A proline at the start of a helix sits in the middle of this site on an XRE family transcriptional regulator from Sphaerobacter, with a valine and a tyrosine beside it and several arginines around the edge. A 67-residue minibinder was mutated against this surface, and each mutant was compared with the baseline, the best design up to that point. All structures and changes in binding were computed, and none was checked by measurement.

Target sequence: MGERGESYREAVGATIRGLRLTRGWSLRDLSQASGISVPYLSEIERGRKDPSGAVLAQLAEALDLSLGALLCEIGRAIDASYTPDGAMSARQELRAALEGLPEEDVAEVARFARYLRWRREQDSG

Starting binder: MSKEKRELKKRILEIFRENREKLISVSDEDPQDVIDLFEAFLESDSEEDNDIGINFFTELIIKAALS

Predicted starting complex, target first:
């Protein structure tokens, strides 16, 4: 239970640290740009704090990103570490399986997917 | 901040100054980030920031003592 919350906070922290280091910035530099204290930034980067949306917006602005762009980077970090155990895993496996297939075979998979969607609409309808 | 916390903070600061290289070397953080955090801790008046600093550097001191 706490492991998944730690994974999310670790992804947020790693993303912020990576963006900061890519700019060659110290914690002091990011602190001055964001108005967030060095100790608090350190806690965020270490995955010890779950920053609010407002704090994330301040960080995005300091890093010259829209909040949406920052959230996308965080999402990419989460996906990179994701070990799927359900529906998302199945979608990833499908994507990987399709990657090397000829277009004709991809089209066949697409036709079957459309059939399944149609079938579900028939049952709910 | 309580008198007990001020005294603990003073002792942590003394230990770090006397063991700078050792404490930086056992940390998982980049050396410059540890230095930035120490300098911010030294100057901090915020109760939250002081608690963060006390926790971080106490853990670091314990880690060094066990290494």

At the start, the binder's second and third helices covered the target's Val38 and Pro39. Around them, binder Glu29, Asp33, Glu39 and Glu59 formed salt bridges with target arginines.

## Mutant 1: E48Q and F56K

In the binder's third helix, Glu48 lay against target Tyr40, and Phe56 against target Arg46. The predicted outcome of E48Q with F56K was a loss of binding. Gln48 kept the tyrosine contact, but Lys56 put a positive charge beside Arg46, and binder Glu29 lost its salt bridge to target Arg17. Charge repulsion probably contributed.

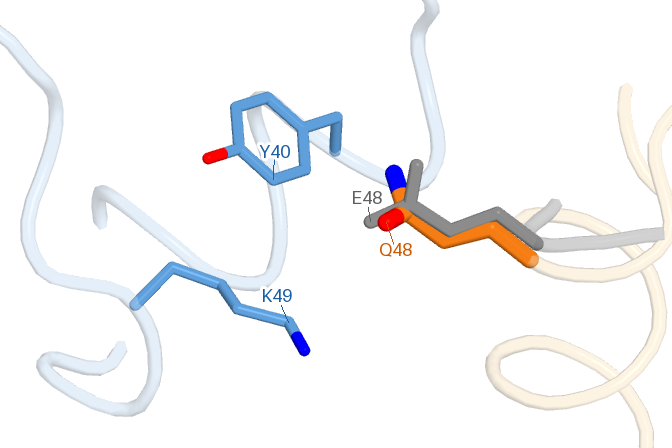
E48Q near target Tyr40 and Lys49, with the old side chain gray, the new one orange and target residues blue. Dashes in these pictures mark polar contacts in a single prediction; only those that persist from model to model count as bonds in the text.

## Mutant 2: E48D and I52T

These mutations shortened binder Glu48, which touched target Tyr40, and Ile52, which touched target Pro39 and Glu43. The computed verdict was that binding worsened. Asp48 had no lasting contact, while Thr52 kept both partners. Shorter reach or reduced nonpolar surface could have been responsible.

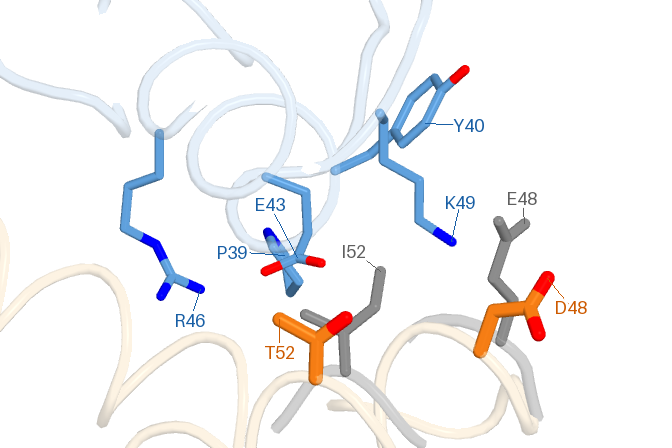
I52T and E48D with target Pro39, Tyr40, Glu43, Arg46 and Lys49.

## Mutant 3: E29T and L37Q

Binder Glu29 reached from a loop to target Arg17 and Arg46, and Leu37, in the second helix, rested on target Val38, Pro39 and Ser42. Compared with the baseline, E29T with L37Q produced far looser predicted binding. No reliable complex emerged, perhaps because the pair removed a charge and made a hydrophobic contact polar.

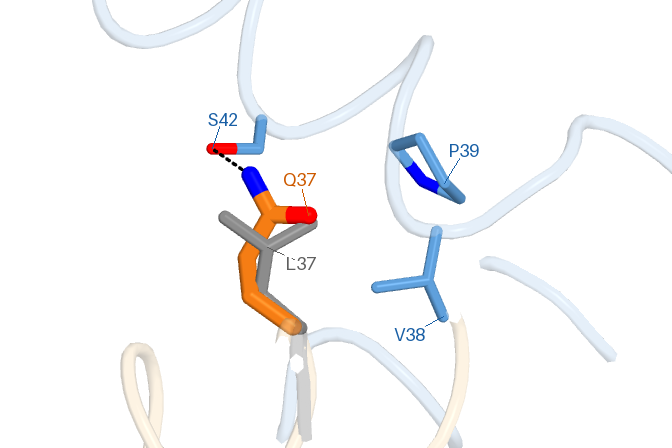
L37Q with target Val38, Pro39 and Ser42.

## Mutant 4: E48A and F56M

Alanine replaced binder Glu48, beside target Tyr40, and methionine replaced Phe56, beside target Arg46. By prediction, this mutant may well have bound far less tightly than the baseline. Its placement was uncertain. A flat aromatic ring may suit arginine better than a flexible chain does, but the two mutations were not separated.

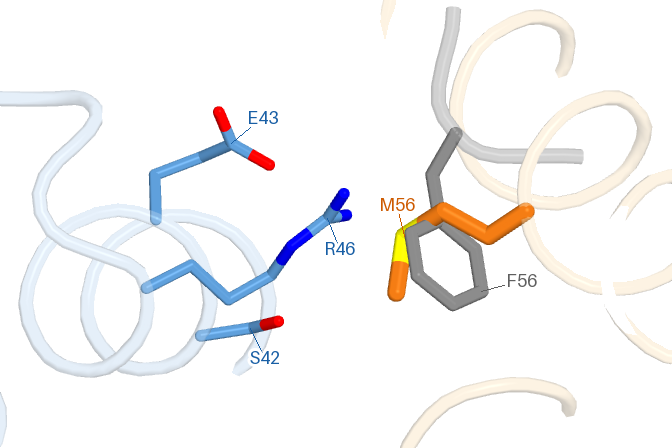
F56M with target Ser42, Glu43 and Arg46.

## Mutant 5: L37M and E47D

Binder Leu37 sat on target Val38, Pro39 and Ser42, whereas Glu47, in the third helix, had no regular partner. The L37M and E47D mutant was a stronger predicted binder and became the baseline. Met37 kept the same neighbours, and Asp47 stayed free. Binder Asp36 gained packing against target Leu27, while Glu29 lost its packing against target Arg46. A small shift in seating may have helped, though neither mutation could be credited alone.

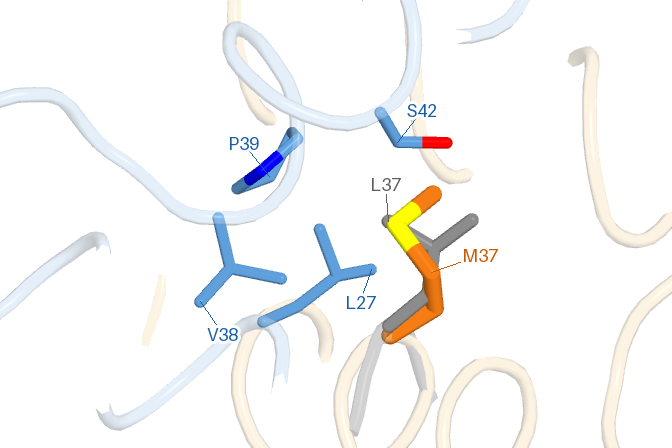
L37M with target Leu27, Val38, Pro39 and Ser42.

## Mutant 6: D33E and E48A

Binder Asp33, in the second helix, paired with target Arg20 and touched Leu27, close to the like charge of Glu45. Binder Glu48 now met target Lys49 as well as Tyr40. The modelled outcome of D33E with E48A was a large loss of binding. Without a dependable structure, a poor fit of the longer acid could not be distinguished from the loss of Glu48's contacts.

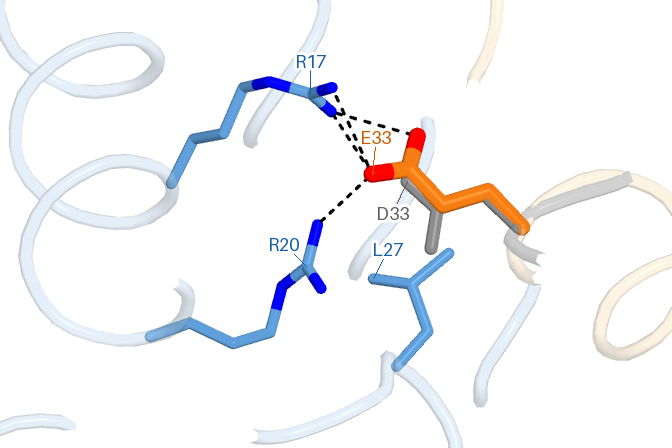
D33E with target Arg17, Arg20 and Leu27.

## Mutant 7: D36E and F56A

Binder Asp36, in the second helix, hydrogen-bonded to target Ser26 and the backbone of Leu27 and Arg28, while Phe56 covered target Arg46. The predicted verdict on D36E with F56A was much worse binding. The binder could not be placed with confidence. The extra methylene may have spoiled the backbone hydrogen bonds, and alanine offered little in place of the ring.

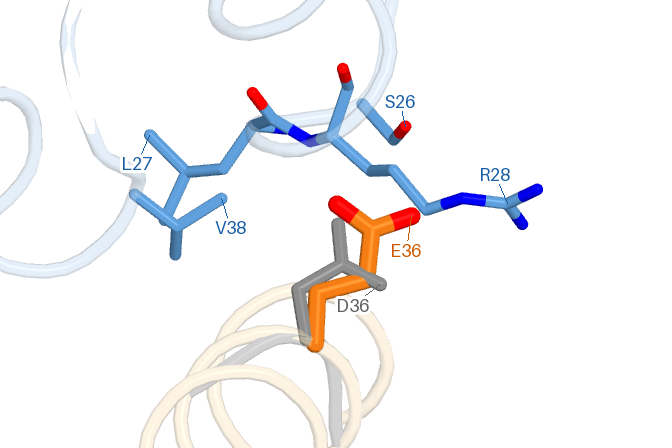
D36E laid onto the baseline's pose, with target Ser26, Leu27, Arg28 and Val38.

## Mutant 8: D33T and D49E

Binder Asp33 formed a salt bridge with target Arg20, and Asp49, in the third helix, hydrogen-bonded to target Ser37 and touched Pro39. Against the baseline, D33T with D49E gave much looser computed binding. No trustworthy arrangement was found. Either position may depend on aspartate's combination of charge and short reach.

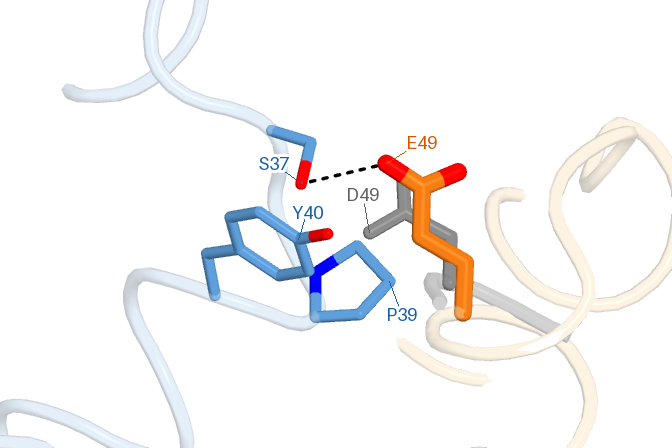
D49E with target Ser37, Pro39 and Tyr40.

## Mutant 9: D30N and E48K

The binder's loop residue Asp30 only grazed target Leu21, while Glu48 met target Tyr40 and Lys49. As modelled, the D30N and E48K mutant may well have bound less tightly than the baseline. Asn30 still brushed Leu21 and Lys48 still lay on Tyr40, but the salt bridge to Lys49 was gone, a plausible cause.

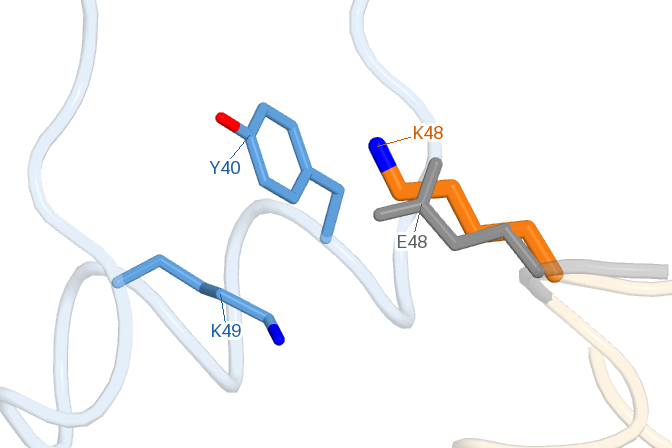
E48K with target Tyr40 and Lys49.

## Mutant 10: M37L and G53L

Leucine replaced both binder Met37, on target Val38, Pro39 and Ser42, and Gly53, a third-helix residue without a stable contact. This mutant was predicted to be a stronger binder and became the baseline. Leu53 reached Pro39, while Leu37 kept Val38 and Ser42. Binder Ile52 picked up target Tyr40, and Glu48 lost its bridge to target Lys49. Leu53 plausibly filled a gap over the proline and steadied the helix, though it was not tested alone.

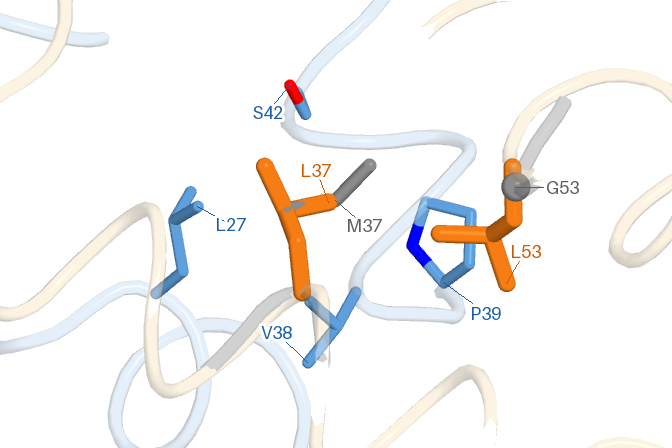
M37L and G53L with target Leu27, Val38, Pro39 and Ser42.

## Mutant 11: E18K and S25A

Glu18 and Ser25, in the binder's first helix, had no consistent contact with the target. The predicted outcome of E18K with S25A was an improvement in binding, and both were carried forward. Neither new residue engaged the target, so the contacts did not explain the gain.

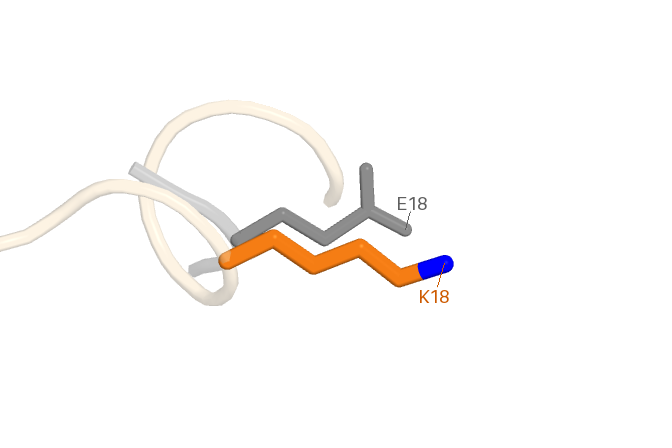
E18K, with no target residue near enough to draw.

## Mutant 12: E29R and F56P

Binder Glu29 paired with target Arg17 and Arg46, and binder Phe56 leaned on the latter. The computed verdict on E29R with F56P was that binding worsened greatly. Arg29 lay against Arg46, like charge to like charge, and Pro56 held no contact. Repulsion, the missing ring and a proline within a helix could all have contributed.

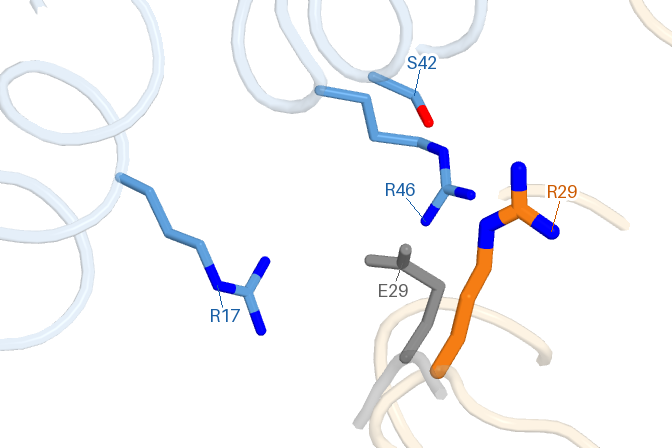
E29R with target Arg17, Ser42 and Arg46.

## Mutant 13: S46D and N55D

Aspartate replaced binder Ser46, in a loop, and Asn55, in the third helix, neither of which had a steady target partner. Predicted binding was about equivalent to the baseline's, and the mutations were not kept. Both acids stayed unpaired, which may explain the lack of benefit, and binder Glu29 lost its salt bridge to target Arg46.

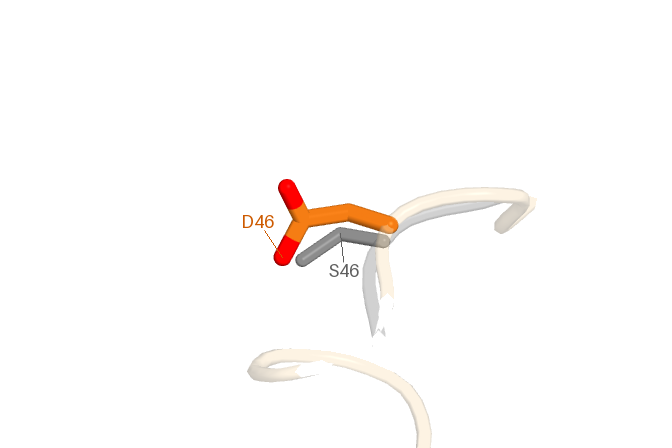
S46D, with no target residue near enough to draw.

## Mutant 14: Q32R and L37P

In the binder's second helix, Gln32 skimmed target Ser26, and Leu37 rested on target Val38 and Ser42. In the prediction, the Q32R and L37P mutant may well have bound far less tightly than the baseline. It had no well-defined position. Proline probably disturbed the helix, and another arginine may have been unwelcome near this basic surface.

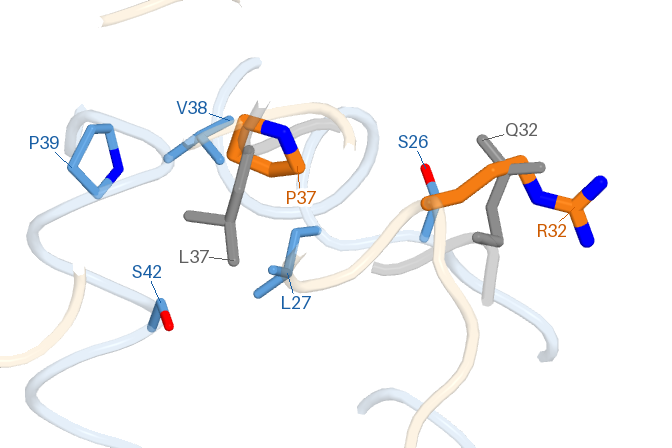
L37P and Q32R laid onto the baseline's pose, with target Ser26, Leu27, Val38, Pro39 and Ser42.

## Mutant 15: L37W and A40F

Binder Leu37 touched target Val38 and Ser42, and Ala40, a turn along, touched target Val38 and Pro39. The L37W and A40F mutant was a far weaker predicted binder than the baseline. No convincing complex formed, suggesting that two large rings overfilled the centre.

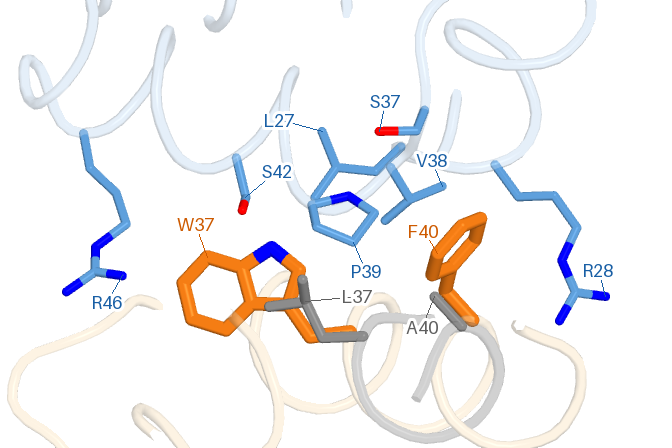
L37W and A40F with target Leu27, Arg28, Ser37, Val38, Pro39, Ser42 and Arg46.

## Mutant 16: E29D and L53M

Binder Glu29 bridged target Arg17 and Arg46, and Leu53 covered target Pro39. The expected outcome of E29D with L53M was a loss of binding. Met53 stayed on the proline, but Asp29 scarcely reached either arginine, suggesting that length mattered here as well as charge.

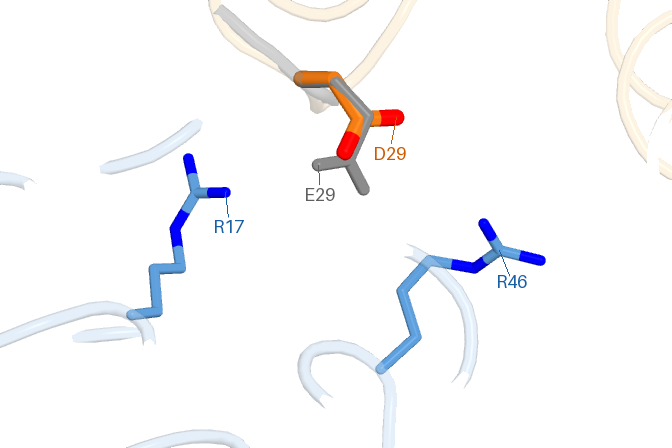
E29D with target Arg17 and Arg46, the old binder laid onto the new pose.

## Mutant 17: D47E and L53V

Binder Asp47 had no settled contact, and Leu53 lay on target Pro39. Relative to the baseline, D47E with L53V produced looser modelled binding. Glu47 remained free, Val53 still touched Pro39, and binder Glu48 regained target Tyr40 and Lys49. These contacts left the loss unexplained, although valine is smaller than leucine and less suited to helices.

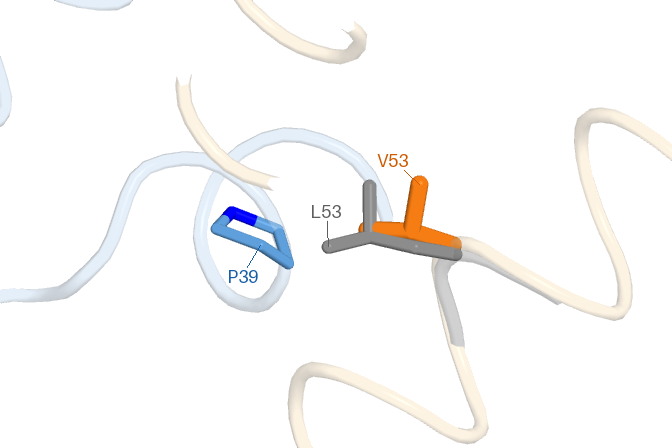
L53V with target Pro39.

## Mutant 18: D36K and F56D

Binder Asp36 hydrogen-bonded to the backbone of target Leu27 and Arg28, and Phe56 lay against target Arg46. The predicted verdict on D36K with F56D was far worse binding. The geometry was unresolved. Lysine's side chain cannot accept those hydrogen bonds, and aspartate probably could not replace the ring's packing.

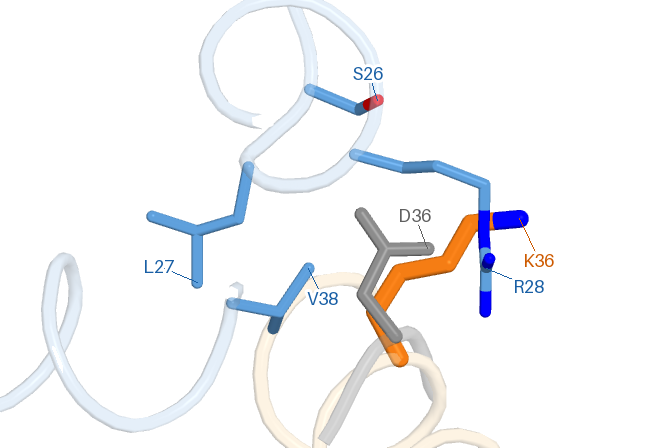
D36K with target Ser26, Leu27, Arg28 and Val38.

## Mutant 19: L37F and A65L

Binder Leu37 met target Val38 and Ser42, while Ala65, late in the third helix, had no persistent contact. As computed, the L37F and A65L mutant may well have bound much less tightly than the baseline. Phe37 added target Leu27 to its neighbours, and Leu65 stayed free. However, binder Glu29 lost its bridge to target Arg17, and Phe56 came off target Arg46, so the larger ring may have displaced the binder.

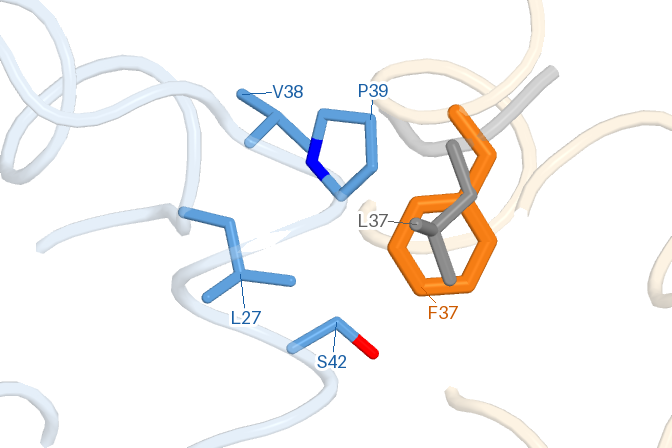
L37F with target Leu27, Val38, Pro39 and Ser42.

## The resulting design

The best design was mutant 11, which differed from the start by E18K, S25A, E47D and G53L. It was predicted to bind far better than the starting binder, and its interface was modelled with confidence.

Final binder: MSKEKRELKKRILEIFRKNREKLIAVSDEDPQDVIDLFEAFLESDSDEDNDILINFFTELIIKAALS

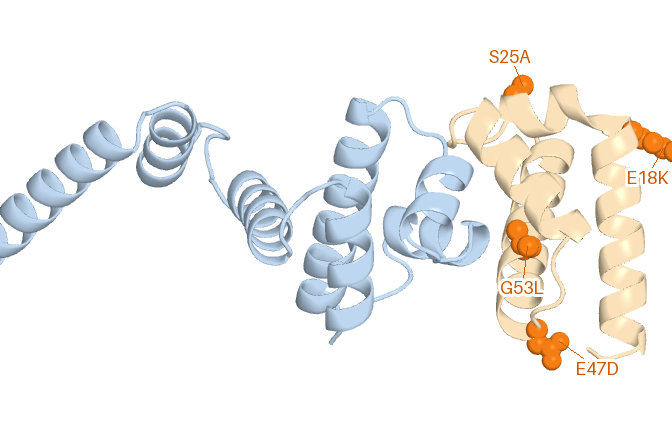
The final complex, with the target pale blue, the binder pale orange and side chains that differ from the start as orange spheres.

## What the target favored

Because mutations came in pairs, preferences at single positions remained inferences. At the centre, the predictions favored modestly sized nonpolar side chains over target Val38 and Pro39: leucine or methionine at binder position 37, with Ala40, Ile52 and Leu53. Binder Phe56 supplied a ring against target Arg46, and every mutant that replaced it fared worse.

Around this core, the predictions favored acids of particular lengths. Binder Glu29 reached target Arg17 and Arg46, while the shorter Asp33, Asp36 and Asp49 served target Arg20, the Leu27 and Arg28 backbone, and Ser37, respectively. Binder Glu39 paired with target Arg28, and Glu59 with target Arg46 and Arg48, though neither was varied.

The changes to avoid, by these predictions, were positive charges facing the target's basic residues, resized acids at those polar contacts, aromatic or polar residues at binder position 37, and prolines within the contacting helices.